The target is a DUF3127 domain-containing protein from an uncultured Caudovirales phage.

Target sequence: MNIEIKGQIVGINETEVKSEKFSKREFKVTTLDQYPNTYKIQVTNEKCPLLDKFKVGDEVNVHCNLNGRDWTNPTTQIVSNFISLDCWRIEQVTNEVKVENTILEDSKDLPF

Starting minibinder: DNSQRELIRWMLRLIKLIRKKMSRKFLRRFPKFLDQLEKFAKSGMKFTILMDMFEAMLKEVKEEGFTEDYKKIMKLVNQ

In silico complex, binder last:
């Protein structure tokens, strides 16, 4: 399931190398609504460096796949649920359009 | 995705090596875990979820005192 999470970065972990073939990097985003939620999100492999240009405090829009699966321990019959938010795109929220429009409105959008 | 397929192949090879190289005591305790991991890998489950399941098995292996089997598995993971 593809979702977008908008909020403020509150933590960025170092890259965790799990094997020669697989690494992941976790980060946390807290939503900026009345009842905030904090989500643990991850990037994998070649996407781990994407977080290098972000810092705690940045307001971002994160594009994720939400994955989840139940697993039943075949001996005990105890069910575990595994959920992941796998980030494939992250972008800063900026006001560049608002500033650009103000400049353009003053100088270029006066027709004759 | 090609990265997903390559990682799935790696997981399936790892499971095969674990079945061949682990102790008989380990294989009596964890046979269904390996069977489930293999089924999910072949069904196209997202690799990040498969890895979390594998790590949950490894945590149980370590907690139950299969220390030598745990070390062997970690060596295989790093090949």
């Amino acid at each position: 399931m593809n979702i977008e999470i908008k909020g403020q970065i509150v933590g960025i972990n170092e890259t965790e190398v799990k094997s020669e073939k697989f690494s992941k990097r976790e980060f946390k985003v807290t939503t900026l609504d009345q009842y905030p939620n904090t989500y643990k999100i991850q990037v994998t492999n070649e996407k781990c460096p994407l977080l290098d240009k972000f810092k705690v405090g940045d307001e971002v829009n994160v594009h994720c796949n939400l994955n989840g699966r139940d697993w039943t321990n075949p001996t005990t019959q105890i069910v575990s649920n595994f959920i992941s938010l796998d980030c494939w795109r992250i972008e800063q929220v900026t006001n560049e359009v608002k500033v650009e429009n103000t400049i353009l409105e003053d100088s270029k959008d006066l027709p004759f | 995705d090609n990265s997903q397929r390559e990682l799935i192949r790696w997981m399936l090879r790892l499971i095969k090596l674990i079945r061949k190289k682990m102790s008989r005591k380990f294989l009596r305790r964890f046979p269904k875990f390996l069977d489930q991991l293999e089924k999910f890998a072949k069904s196209g489950m997202k690799f990040t979820i498969l890895m979390d399941m594998f790590e949950a098995m490894l945590k149980e292996v370590k907690e139950e005192g299969f220390t030598e089997d745990y070390k062997k598995i970690m060596k295989l993971v790093n090949q």

All structures and outcomes here are computer predictions, with nothing measured in a lab.

## Trial 1

What does the binder change K46L do? Computed binding goes down, so the starting design remains the incumbent, the best so far. The loop lysine rests against target N67, whereas the variant cannot be placed reliably on the target. Leucine may be a poor partner for that polar amide.

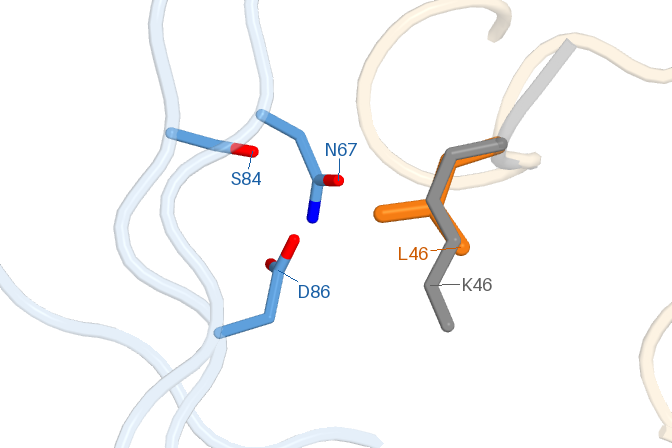
K46L near target N67, S84 and D86, with the old side chain gray, the new one orange and target residues blue. Only one of the repeated predictions is pictured each time, with dashes for its possible hydrogen bonds; the description keeps to bonds found in a majority of the models.

## Trial 2

How does R29Q+F33Q+K46M+I49V compare with the incumbent? It lowers computed binding. Binder F33 lies against target W71, N73 and P74, and binder I49 against target N67, F82 and I83. Glutamine and valine plausibly offer too little nonpolar surface there, but the variant's placement is uncertain and no change is isolated.

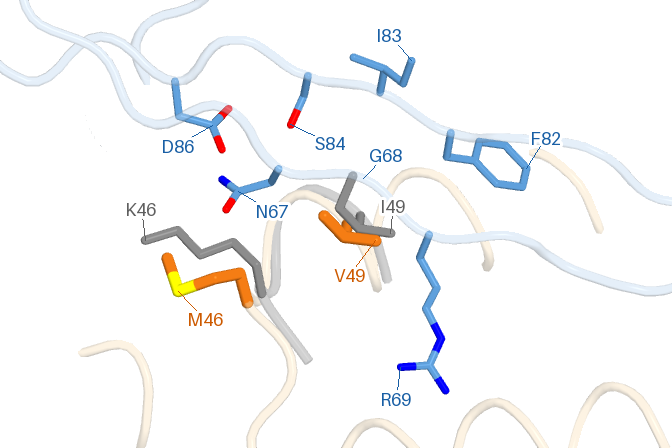
I49V and K46M beside target N67, F82 and I83.

## Trial 3

What follows from I49N alone? Computed binding falls. No dependable complex emerges, but the original isoleucine, on helix 4, touches the hydrophobic target residues F82 and I83. Burying a polar amide there probably costs hydrogen bonds to water without replacing them.

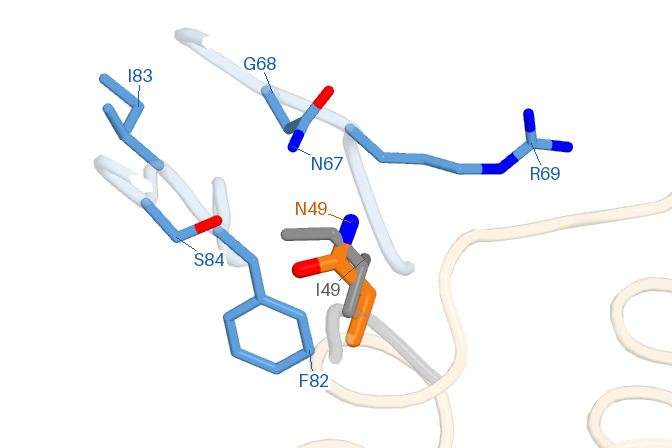
I49N among target N67, F82 and I83.

## Trial 4

Which way does M53K+A56V move computed binding? It goes down. Binder M53 spans target R69, W71 and F82, and binder A56 also meets that phenylalanine. The new contacts are unknown, though lysine would bring positive charge near an arginine, and valine needs more room than alanine.

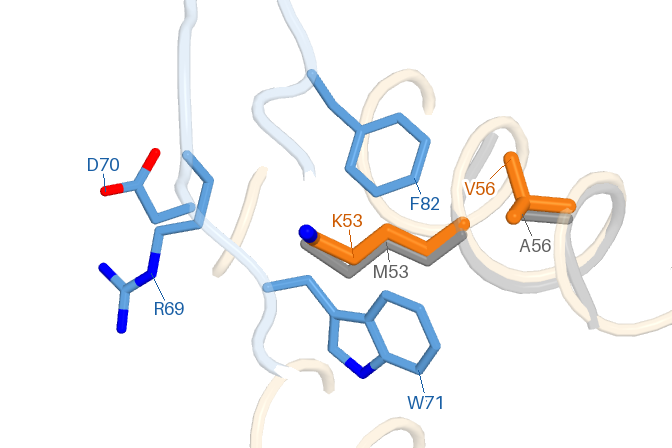
M53K and A56V laid onto the incumbent's pose, near target R69, W71 and F82.

## Trial 5

What comes of R29V+K32E+F47M+I49V? The result is lower computed binding. In the incumbent, K32 touches target P74 and F47 meets target F22. Losing that aromatic pairing while shortening binder I49 may loosen the fit, but there is no trustworthy pose to confirm it.

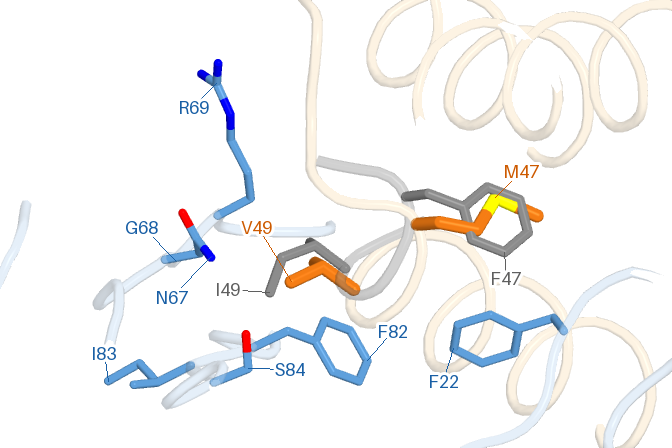
I49V and F47M with target F22, N67 and F82.

## Trial 6

How does I49V+D52S+E55L+V77M fare? Computed binding drops. Binder D52 and E55 form salt bridges with target K24 and K18, respectively, which neither serine nor leucine can do. That is a plausible cause, although the new arrangement is unresolved and the other changes may contribute.

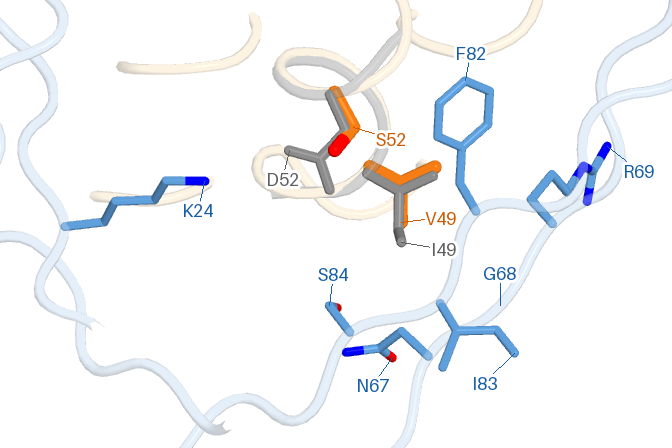
I49V and D52S laid onto the incumbent's pose, near target K24, F82 and I83.

## Trial 7

What is the effect of W10E+F40W+F47M+I49V? These changes take computed binding down. They remove binder W10 from target S19 and K21, and binder F47 from target F22, while enlarging binder F40, which only grazes the target around W71. Without a reliable pose, lost packing cannot be told apart from crowding.

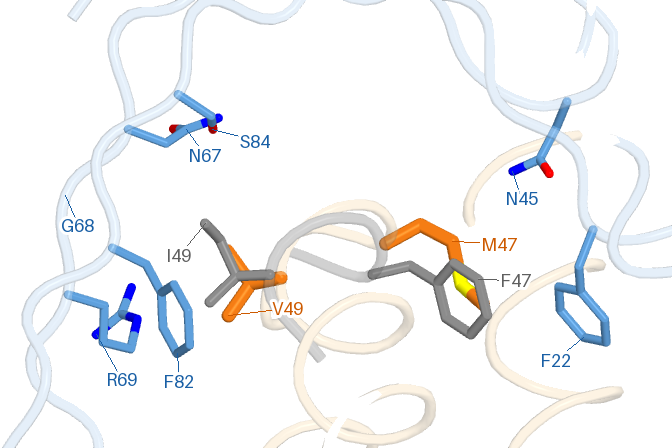
I49V and F47M near target F22, N45, N67 and F82.

## Trial 8

Where does E55Q+A56K leave computed binding? It ends up below the incumbent's. Glutamine removes the charge that pairs with target K18, and lysine puts a long, charged side chain where alanine meets target F82. Either could hurt; the variant's own contacts are uncertain.

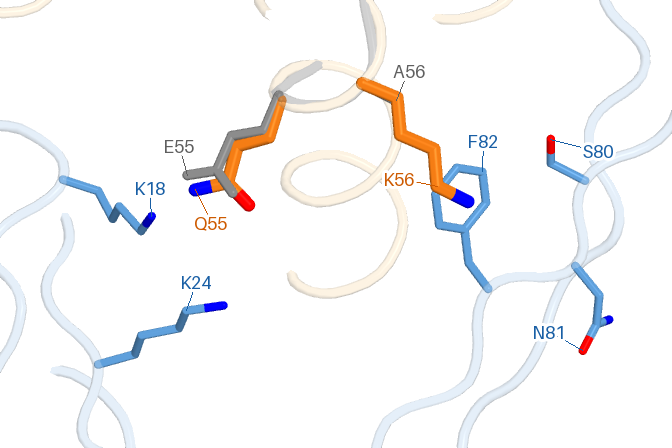
E55Q and A56K laid onto the incumbent's pose, near target K18, K24 and F82.

## Trial 9

What happens with Q36I+F40R+F47Y+E55Y? Computed binding declines. Binder Q36 hydrogen-bonds to target W71 and the backbone of target T72, which an isoleucine side chain cannot do. Tyrosine at 55 also gives up the salt bridge to target K18. Both losses are suspects, though no convincing complex is predicted.

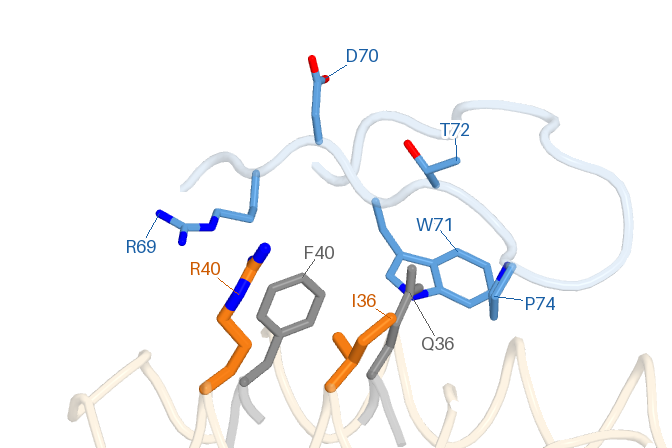
Q36I and F40R beside target R69, W71, T72 and P74.

## Trial 10

What does M51W do on its own? Computed binding goes up sharply, and this variant becomes the incumbent. Methionine on helix 4 touches only target F22, while tryptophan reaches both F22 and K18. Its broad indole ring probably suits a surface made of an aromatic ring and a lysine's hydrocarbon stem. As the sole change, it earns the credit.

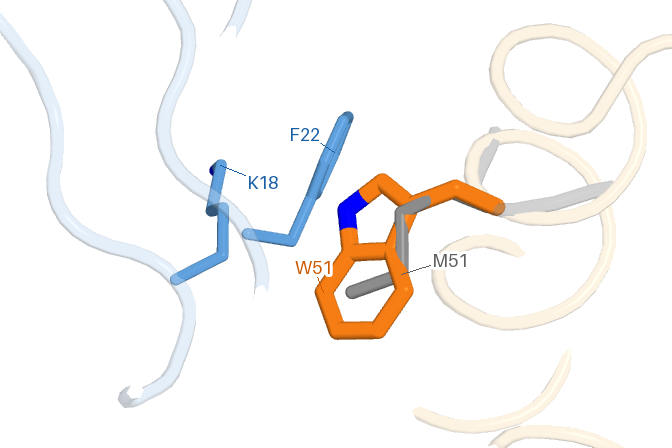
M51W beside target K18 and F22.

## Trial 11

How does F33V+M45E+F47V+W51V compare with the new incumbent? Computed binding falls steeply. Three binder aromatics become small valines: F33, which meets target W71 and P74, and F47 and W51, which share target F22. Binder M45, against target R69, also turns acidic. Lost ring surface is a likely cause, but the variant has no dependable pose.

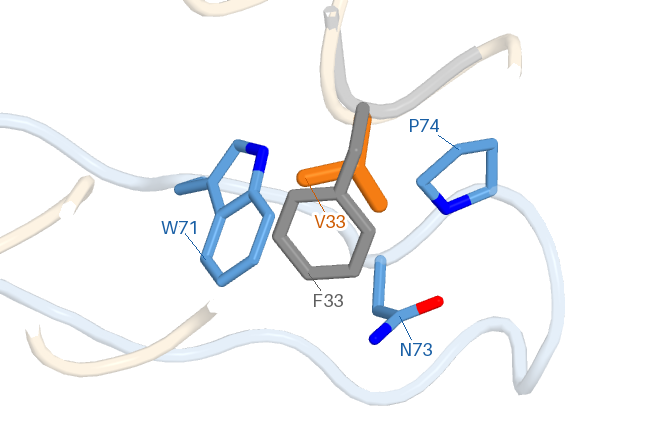
F33V near target W71, N73 and P74.

## Trial 12

What results from L7V+D52T+M53H+E60Q? There is a large drop in computed binding. Threonine cannot keep the salt bridge to target K24, and histidine brings polarity to target W71 and F82. The changes also alter binder L7, against target K21, and binder E60, hydrogen-bonded to target N73. With the new geometry unsettled, blame cannot be divided.

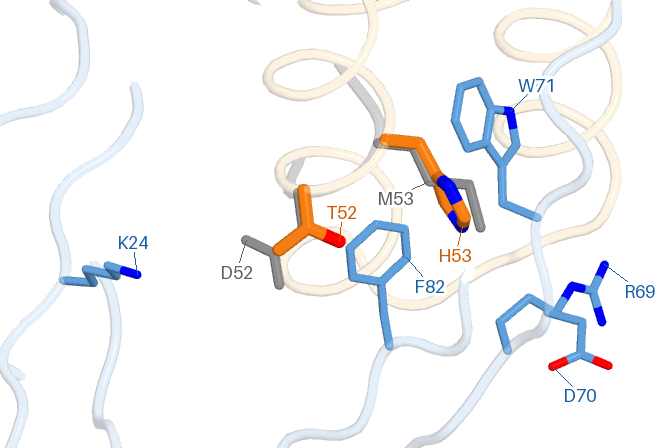
M53H and D52T with target K24, W71 and F82.

## Trial 13

How does computed binding respond to K32D+M53I? It rises greatly, and both changes are carried forward. Binder I53 keeps target W71 and F82 but lets go of R69. Nearby, binder A56 gains contact with target F82 and binder M57 with target W71, while binder F33 leaves that tryptophan.

The stiffer, branched isoleucine may seat helix 4 better on the two rings. On helix 3, aspartate touches target P74 just as lysine does, so the contacts do not reveal what the charge reversal contributes. Neither change can be credited alone.

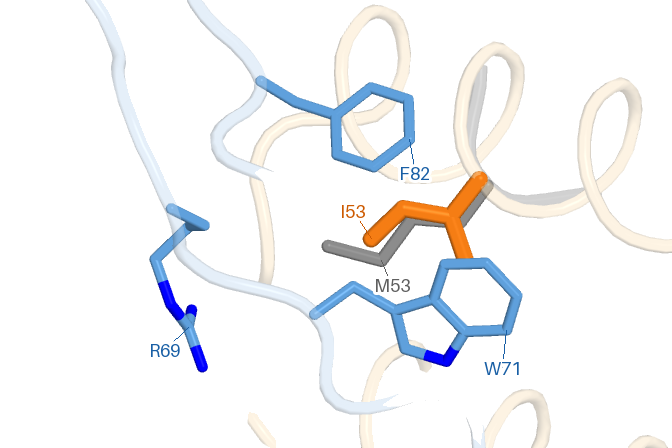
M53I beside target R69, W71 and F82.

## Trial 14

What does E6R+I15V+M22A+K46P bring? Computed binding goes up, and all four changes join the incumbent. Binder P46 keeps the contact with target N67, binder R6 merely brushes target N45, and positions 15 and 22 make no lasting target contact. Elsewhere, binder F30 and F33 settle against target T75 and binder T48 gains a hydrogen bond to target S84, while binder A56 leaves target F82.

Proline may stiffen the loop before helix 4 in a way leucine cannot, but its role is not isolated.

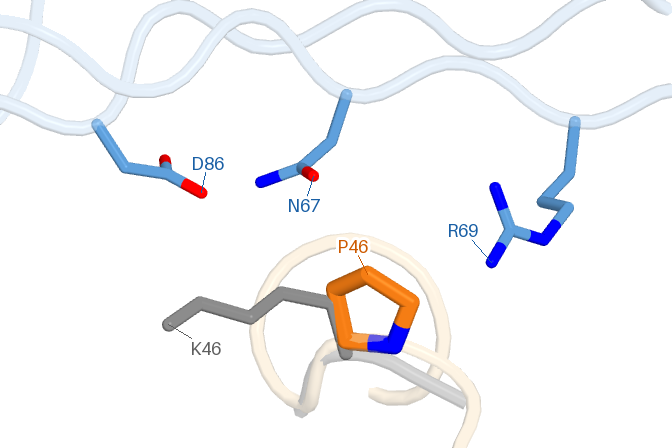
K46P near target N67, R69 and D86.

## Trial 15

How does A22M+Q36P+W51M+A56V turn out? Computed binding goes far down. Proline at 36 loses the hydrogen bonds to target W71 and T72 and may distort helix 3. Methionine at 51 keeps target F22 but loses K18, reversing the change from trial 10. Valine at 56 adds target F82, yet this and other new contacts evidently fail to compensate. Binder F30 also leaves target T75, and binder I49 leaves target I83.

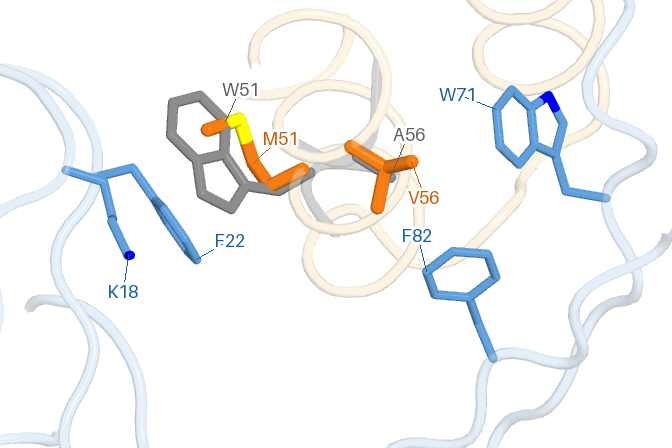
W51M and A56V with target K18, F22, W71 and F82.

## Trial 16

What is the outcome of I53L+A56R? It sends computed binding down sharply. Leucine still touches target W71 and F82, and arginine meets both rings and hydrogen-bonds to target S80, so the local contacts do not explain the drop. Farther away, binder F30, F33 and E60 all lose target T75, with F33 moving onto target W71 and N73. The bulky arginine or the differently branched leucine may shift the binder off that loop residue.

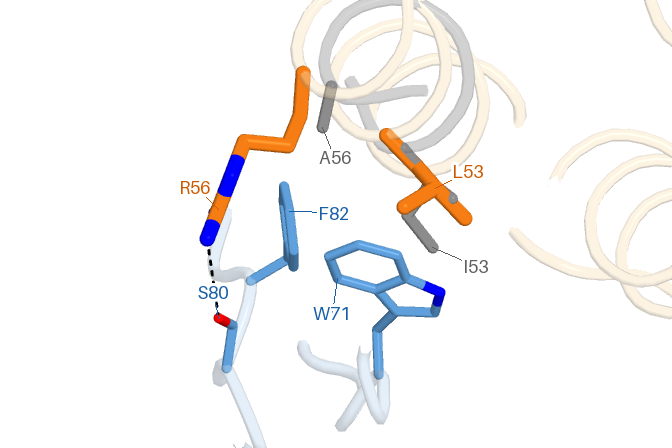
A56R and I53L beside target W71, S80 and F82.

## What the predictions favor

The best design comes from trial 14 and carries E6R+I15V+M22A+K32D+K46P+M51W+M53I. Its computed binding is far above the starting design's, and its interface is confidently predicted.

Final sequence: DNSQRRLIRWMLRLVKLIRKKASRKFLRRFPDFLDQLEKFAKSGMPFTILWDIFEAMLKEVKEEGFTEDYKKIMKLVNQ

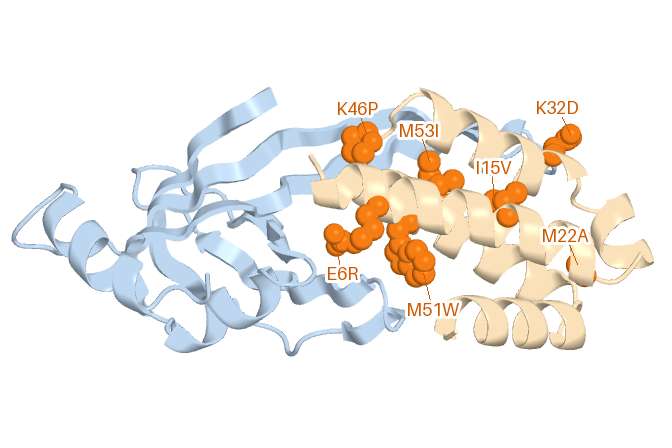
The final complex, with the target pale blue, the binder pale orange and side chains that differ from the start as orange spheres.

The predictions favor a helix 4 that covers the target's aromatic rings. Tryptophan at binder position 51, against target K18 and F22, has the clearest support, with binder F47 sharing that phenylalanine. Isoleucine suits position 49, against target F82 and I83, and appears to suit 53, against target W71 and F82.

Around this core, the favored design keeps polar partners: D52 and E55 for target K24 and K18, Q36 for target W71 and T72, and T48 for target S84 and D86. Binder F30, F33 and E60 hold target T75. Binder D32 and P46 are supported only in combination with other changes.

The predictions disfavor asparagine at binder position 49 and leucine at 46. Less directly, combined changes argue against shrinking the interface aromatics, neutralizing the salt bridges or enlarging binder A56, even when the larger residue adds contacts.